# Mutations in a minibinder against a Shewanella globin

The target is a globin from an unclassified Shewanella.

Target sequence: MKDYNAIFNASYERITKRYYDEFIEIFYYKLTSKCPDIKSRIEALDMNTQRHVFKHSLAYMVYFSSVRVSDDDLTKLAIRHQTMGIKDSQFPLWLDAFVETLPQVDSRYTDDDADAWRIILSPSIEFMKCISHRVKP

Starting minibinder: SVEVDPAFHQLYYDLIIAPEDDPAAQSAALAEVAELVLREARNFSREDLDVAEKIIEAAIKTRKDPDVRAQAREFLREYRAVAAEERRRQ

Folding the sequences together gives this model.
């Protein structure tokens, strides 16, 4: 069984400590390429503002996942994703853009990093969507 | 920080990344974001204060519904008063 928490922590530290501004720049390029509606709203903000809010938002999503998902829950979630064959269309375009950026900045990237980030960030994104719509998943 | 990060996440996600399509849902989301942001502004750094203002301004520029835009302008007015007070404290 892979230790996705350890893989995530190492990847998180590399991205946020070494390549963060470059990561964010490439990420927004990928995100806006995937969705024209997002592009117009993002381009209403200057790049310094975009970087600032991204850093806050990512810190929150990581914190939220760490306090709501135990190591056992992370394992169960990873097994569910693998056994259910959950398709990319079930993840937000935001998360796809995020994970696709990892190999472009991180010389130590492996595909296990992408899996770890999807596991850690998926609950935050889906939970916030459920609360916003006031419906249960 | 743990107090500030949720306010910025909600500003980012609800106003910029994935806003609701329906004006009534947009209005409800805006009210929730405003309550959180106005409460947490006392914990904002100077840069946080400036950035949050710019996000609210962008929300005004990018919303189509006139009532939602007017609501967002009222949020901006209230935010500027709170932010000015907080800048004075810092």
């Amino acid at each position: 069984m892979k230790d996705y928490n350890a893989i995530f922590n190492a990847s998180y530290e590399r991205i946020t400590k070494r390549y963060y501004d470059e990561f964010i720049e490439i990420f927004y390029y990928k995100l806006t390429s995937k969705c024209p509606d997002i592009k117009s709203r993002i381009e209403a903000l200057d790049m310094n503002t975009q970087r600032h809010v991204f850093k806050h938002s990512l810190a929150y999503m990581v914190y939220f996942s760490s306090v709501r998902v135990s190591d056992d829950d992370l394992t169960k979630l990873a097994i569910r994703h693998q056994t259910m064959g959950i398709k990319d269309s079930q993840f937000p375009l935001w998360l796809d853009a995020f994970v696709e950026t990892l190999p472009q900045v991180d010389s130590r990237y492996t595909d296990d990093d992408a899996d770890a980030w999807r596991i850690i960030l998926s609950p935050s994104i889906e939970f916030m969507k459920c609360i916003s719509h006031r419906v249960k998943p | 920080s743990v107090e500030v990060d949720p306010a910025f996440h909600q500003l980012y996600y609800d106003l910029i990344i994935a806003p609701e399509d329906d004006p009534a849902a947009q209005s409800a989301a805006l009210a929730e974001v405003a309550e959180l942001v106005l409460r947490e502004a006392r914990n904002f750094s100077r840069e946080d204060l400036d950035v949050a203002e710019k996000i609210i301004e962008a929300a005004i520029k990018t919303r189509k519904d006139p009532d939602v835009r007017a609501q967002a302008r009222e949020f901006l007015r209230e935010y500027r008063a709170v932010a000015a007070e907080e800048r004075r404290r810092q």

All structures and binding effects described here are predicted by computation, not measured.

## D48→N

Predicted affinity for the target improves after D48→N, and this variant becomes the current lead. In the binder's third helix, the aspartate hydrogen-bonds to target H52 and H56, whereas the neutral amide bonds only to H52. The pose also shifts: binder V2 moves from target Y63 to H56, V4 settles against target A59 and Y60, and D5 gives up contacts with target H56 and Y60. The benefit may come from this reseating.

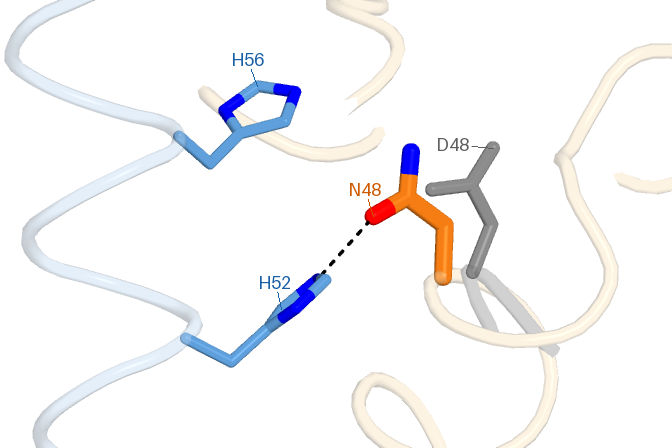
D48→N beside target H52 and H56, with the old binder laid onto the new pose, the old side chain gray, the new one orange and target residues blue. Only one of the repeated predictions is pictured each time, with dashes for its possible hydrogen bonds; the discussion ignores those that don't recur across predictions.

## A18→R and T62→R

With A18→R and T62→R, the binder is predicted to bind more weakly than the current lead. Loop position 18 touches target K87 either way. Position 62, in the third helix, trades packing on target R41 for contact with A44 and a hydrogen bond to the S40 backbone. The pose shifts, and binder I16 loses its hold on target R41 and I42. Both arginines bring positive charge near basic target residues, a plausible cost.

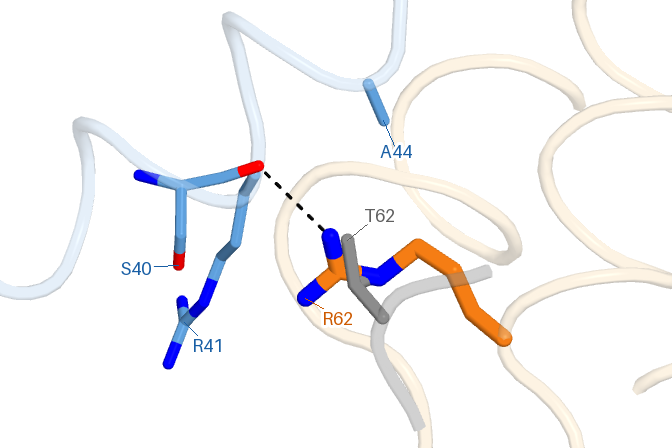
T62→R with target S40, R41 and A44.

## F8→K and D21→F

After F8→K and D21→F, the binder is expected to bind far more loosely, and no reliable complex emerges. F8, in the first helix, packs against target H52, V53 and H56, while loop residue D21 has no lasting contact. Replacing an interface ring with a flexible, charged chain is the likelier cause, although the mutations are not separated.

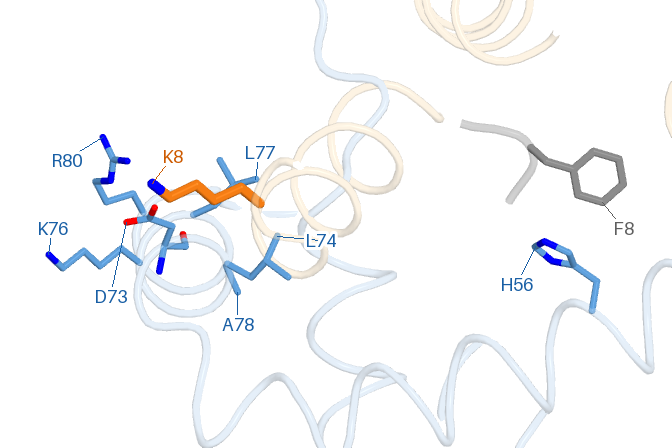
F8→K laid onto the earlier design's pose, with target residues including H56, D73 and L77.

## E47→Q and N48→L

The variant with E47→Q and N48→L shows sharply reduced predicted binding and cannot be placed on the target with confidence. In the current lead, binder E47 packs against target H52 and N48 hydrogen-bonds to it. Leucine cannot make that bond and glutamine removes a neighboring charge, so either may matter.

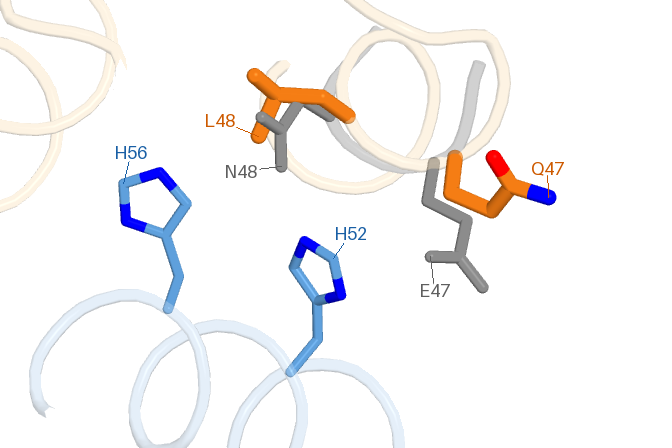
E47→Q and N48→L laid onto the earlier design's pose, near target H52 and H56.

## V4→L

Relative to the current lead, the V4→L variant is predicted to bind worse. Near the start of the first helix, leucine keeps valine's packing on target A59 and Y60 and also reaches Y63. These contacts do not explain the decline.

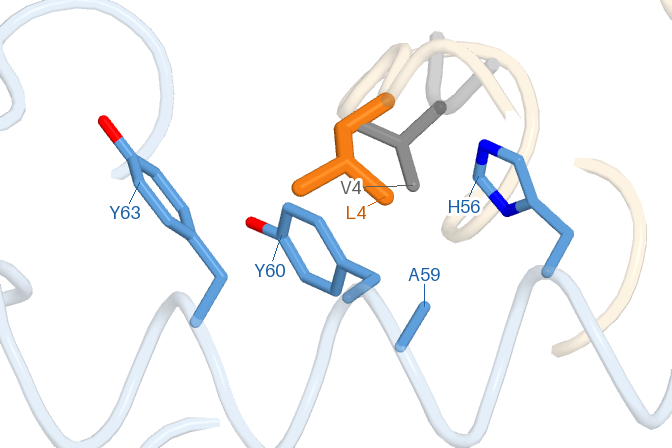
V4→L with target H56, A59, Y60 and Y63.

## D14→S and P19→V

With D14→S and P19→V, modelled engagement with the target remains steady, and the current lead is retained. Position 14 in the first helix makes no consistent contact in either form, and valine rests against target R41 as the loop proline does.

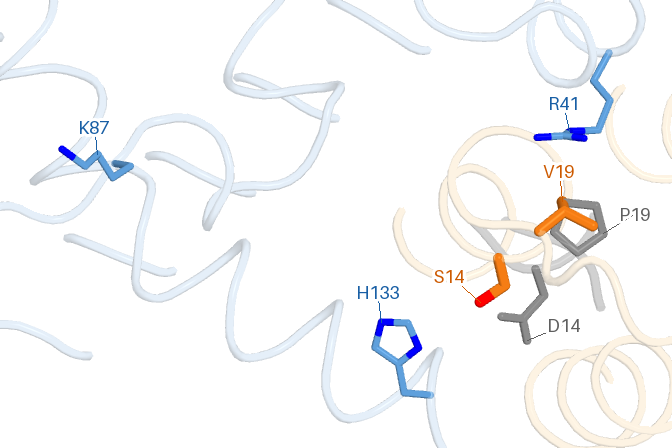
D14→S and P19→V with target R41, K87 and H133.

## H9→F and N48→D

Predicted affinity falls after H9→F and N48→D. In the first helix, phenylalanine retains histidine's packing on target S57 and M128 but exchanges Y60 for M61. The restored aspartate bonds to target H56 instead of H52, and binder V2 leaves H56. The reversion undoes an earlier gain, so the loss cannot be assigned to phenylalanine alone.

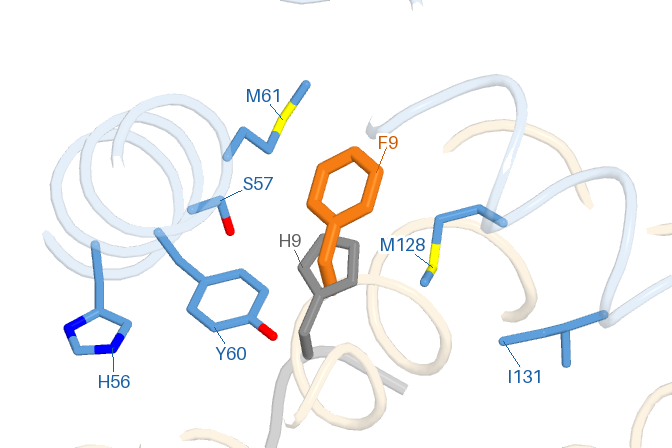
H9→F among target residues including S57, Y60, M61 and M128.

## V2→Y and Y13→N

A binder carrying V2→Y and Y13→N is expected to bind about as strongly as the current lead, which stays. Tyrosine at position 2 extends the contact with target H56 to K55 and A59. Further along the first helix, Y13 only grazes target K87, and asparagine finds no stable partner. The wider contact brings no net benefit in this pairing.

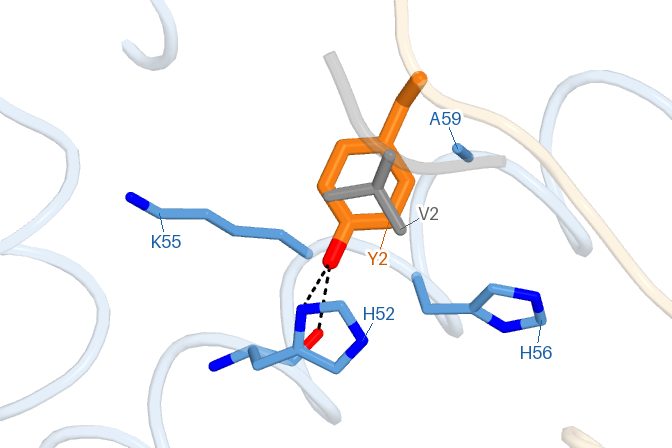
V2→Y with target H52, K55, H56 and A59.

## Y13→F and A28→R

After Y13→F and A28→R, the binder is predicted to bind more tightly, and both mutations pass into the current lead. Where tyrosine skims target K87, phenylalanine packs against target F91 and W94. Binder H9 gains contact with target M61, and Y12 with target S57. Position 28, in the second helix, makes no steady contact before or after. Losing the hydroxyl plausibly lets the ring enter a nonpolar patch, although the arginine may also contribute.

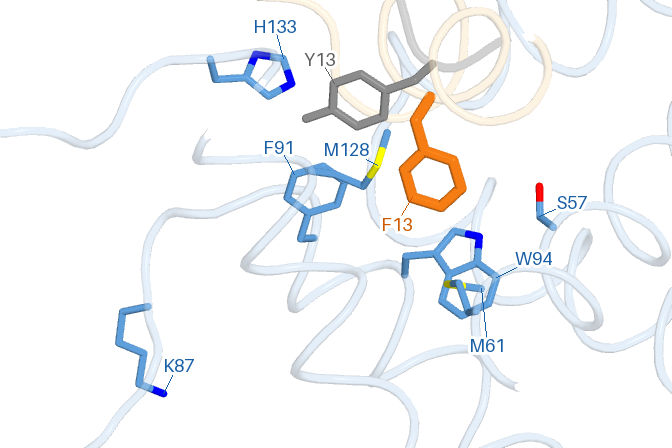
Y13→F among target residues including K87, F91, W94 and M128.

## I55→W

The I55→W variant shows greatly reduced predicted binding. Both side chains pack on target V53 from the third helix, but with tryptophan the pose shifts. Binder Y12 gains target W94, while D5 loses a backbone hydrogen bond with target H56 and Q10 leaves target M128. The indole is probably too bulky for this site.

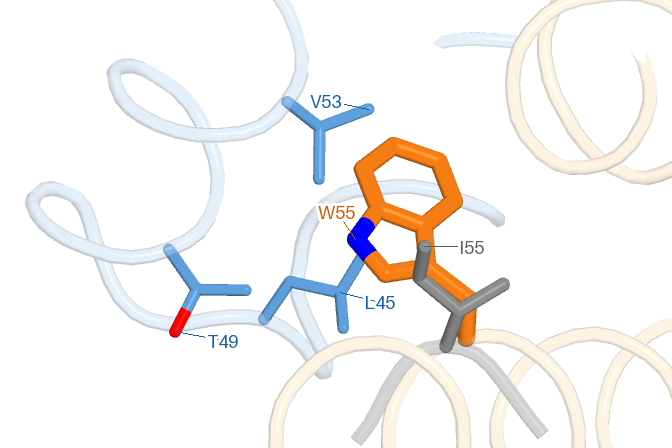
I55→W with target L45, T49 and V53.

## K54→F

Compared with the current lead, the K54→F variant is expected to bind worse. The lysine, in the third helix, forms a salt bridge with target loop residue D46. Phenylalanine only brushes target L45 and T49, and binder V2 loses target H56. Such light packing apparently cannot replace the charge pair.

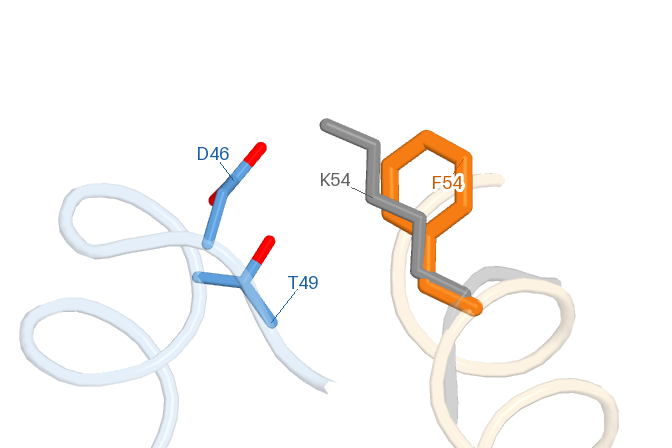
K54→F with target D46 and T49.

## I55→V

Computed engagement with the target holds steady with I55→V, and isoleucine is kept. The shorter valine makes only glancing contact with target L45 and V53. Together with the tryptophan result, this suggests that the position tolerates trimming better than enlargement.

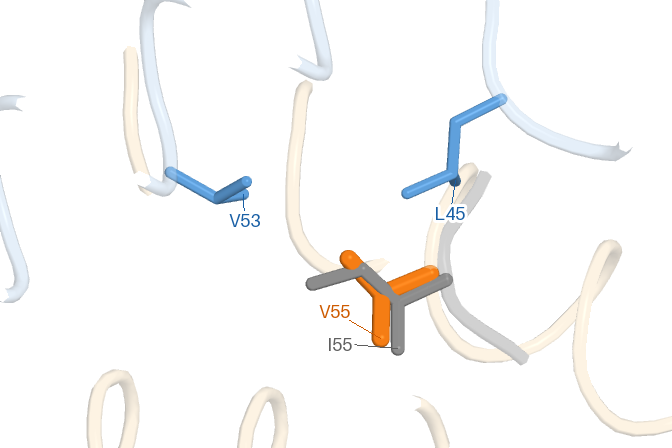
I55→V with target L45 and V53.

## F8→L and N48→T

Predicted affinity is essentially unchanged after F8→L and N48→T, and neither is carried forward. Leucine keeps the packing on target V53 and H56 but not H52, while threonine preserves the hydrogen bond to H52. Binder V51 gains target T49, and backbone hydrogen bonds from binder D5 and I17 to the target disappear. Each replacement keeps its position's basic chemistry, which may explain the tolerance.

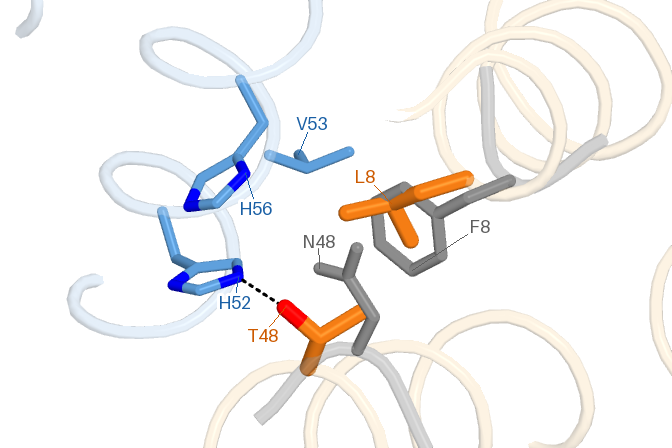
F8→L and N48→T with target H52, V53 and H56.

## Q10→E and K64→L

With Q10→E and K64→L, the binder is predicted to bind more weakly than the current lead. Q10, in the first helix, packs on target M128, and loop residue K64 lightly touches target D37. Neither replacement keeps a steady contact. Glutamate may be ill-suited beside a methionine, and leucine removes a charge complementary to D37.

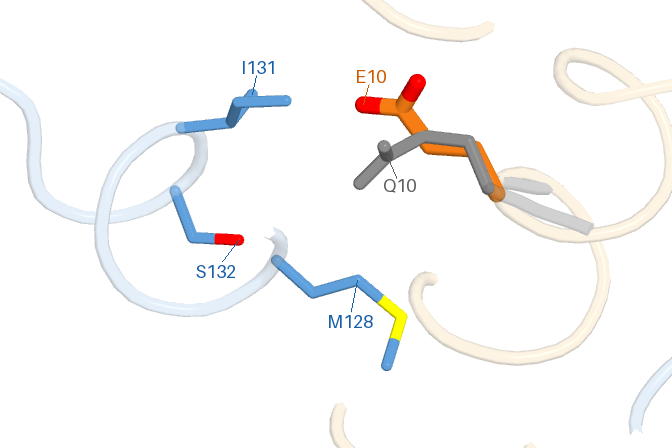
Q10→E with target M128, I131 and S132.

## I55→Y and T62→Q

After I55→Y and T62→Q, the binder is expected to bind much more loosely, with no dependable pose. The original third-helix residues pack on target V53 and R41, respectively. Crowding by tyrosine would agree with the tryptophan result, but glutamine may share the blame, since the other variant that lengthens position 62 also fares worse.

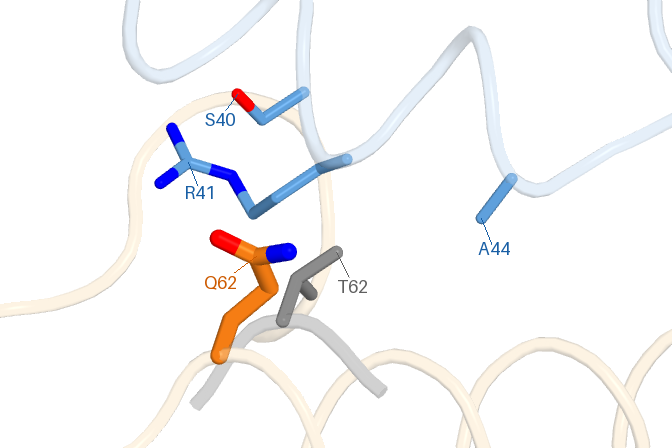
T62→Q laid onto the earlier design's pose, near target S40, R41 and A44.

## H9→Y and E20→S

The variant with H9→Y and E20→S shows strongly reduced predicted binding. Binder H9 now hydrogen-bonds to target S57 and packs on S57, Y60, M61 and M128. Tyrosine loses the bond and both methionines, and binder V4, D5 and F8 also shed contacts. Loop residue E20 gives up only a marginal contact with target S132, so a poor fit of the larger ring seems the likelier cause.

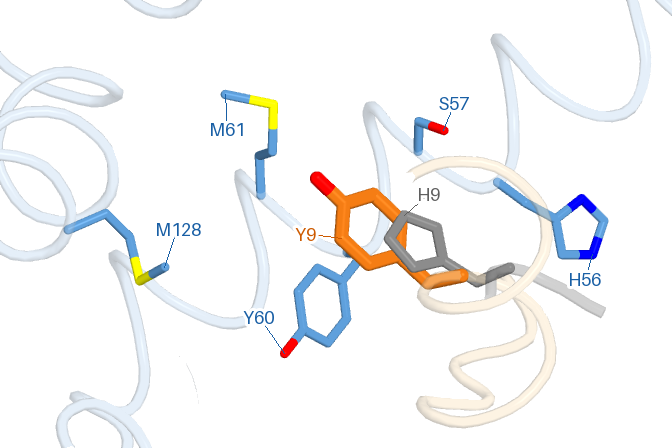
H9→Y with target H56, S57, Y60, M61 and M128.

## H9→F and D14→E

Relative to the current lead, the variant with H9→F and D14→E is predicted to bind worse. Phenylalanine keeps histidine's packing partners but cannot hydrogen-bond to target S57, and position 14 stays without steady contact. Every variant replacing H9 fares worse, which suggests that its compact, polar ring suits the site, though none changes it alone.

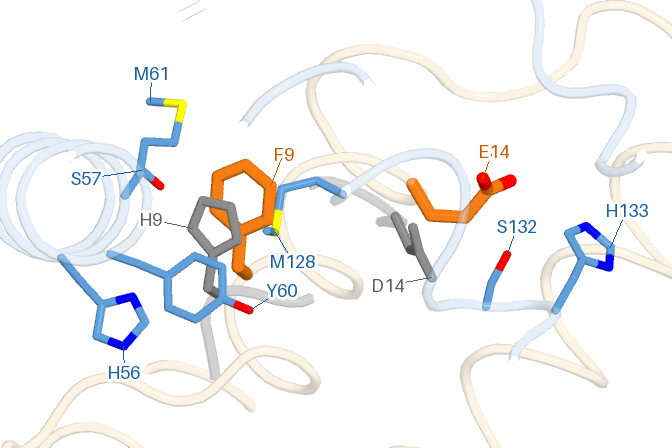
H9→F and D14→E with target residues including S57, Y60, M61 and M128.

## Y12→P

With Y12→P, modelled engagement with the target fades severely, and no credible complex is obtained. The tyrosine hydrogen-bonds to target Y28 and packs on V53 and S57. Proline removes that side chain and, lacking a backbone amide hydrogen, probably disrupts the first helix as well.

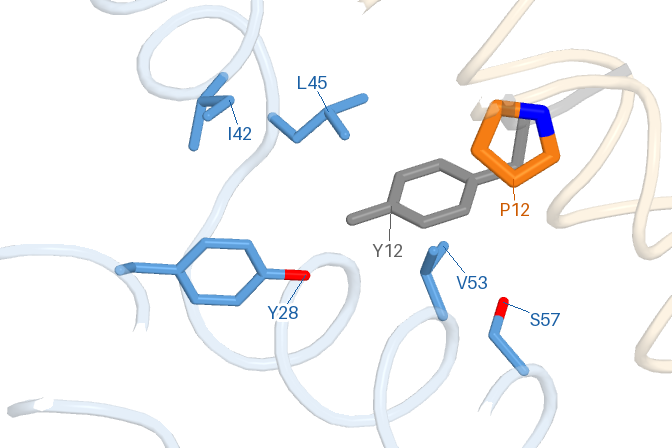
Y12→P laid onto the earlier design's pose, with target Y28, I42, L45, V53 and S57.

## V2→P and P6→Q

Predicted affinity improves after V2→P and P6→Q, and both enter the current lead. Position 2 moves from target H56 to Y63, while position 6 stays against target Y60. Binder D5 exchanges its backbone hydrogen bond with target H56 for a side-chain one and packs on Y60. Binder Y12 gains packing on target Y28, and V4 leaves target A59 and Y60. Proline is generally better accommodated at the start of a helix than within it, so its relocation may help, though neither mutation is tested alone.

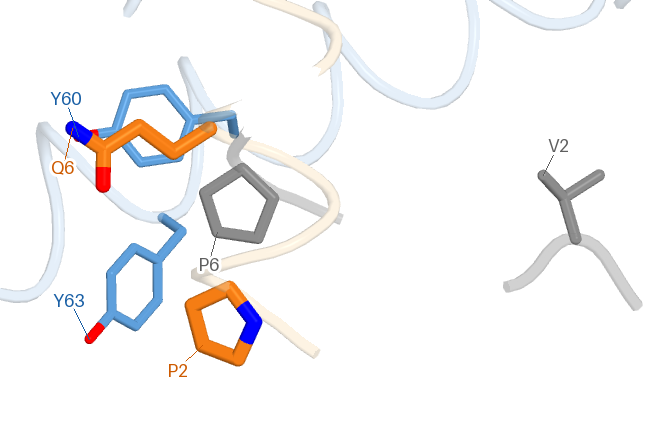
V2→P and P6→Q with target Y60 and Y63, the old binder laid onto the new pose.

## The resulting design

The best design combines V2→P, P6→Q, Y13→F, A28→R and D48→N. It is predicted to bind far better than the starting design, with a confidently modelled interface.

Final sequence: SPEVDQAFHQLYFDLIIAPEDDPAAQSRALAEVAELVLREARNFSRENLDVAEKIIEAAIKTRKDPDVRAQAREFLREYRAVAAEERRRQ

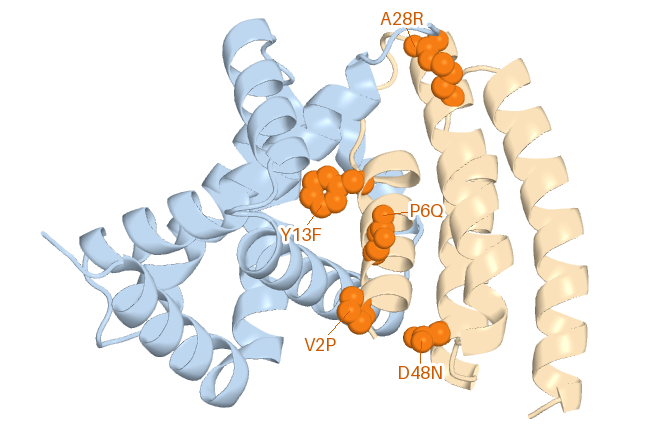
The final complex, with the target pale blue, the binder pale orange and side chains that differ from the start as orange spheres.

## What the target wants from a binder

The predictions favor an interface carried mainly by the binder's first and third helices. In the first, position 8 suits a hydrophobic side chain against target V53 and H56, and position 9 a histidine bonded to target S57. Tyrosine at 12 bonds to target Y28 and W94 in the final model, while phenylalanine at 13 packs on target F91, W94, I125 and M128. Glutamine at 10 is worth keeping beside target M128, and proline at 2 with glutamine at 6 suits the surface at target Y63 and Y60.

In the third helix, the models favor a small, neutral hydrogen-bonding residue at 48 facing target H52, lysine at 54 paired with target D46, and isoleucine or valine at 55 near target V53. They disfavor bulky aromatics at 55, proline at 12, leucine at 4 and loss of the salt bridge at 54. On the less certain evidence of paired mutations, they also discourage lysine at 8, larger rings at 9, leucine at 48 and longer side chains at 62.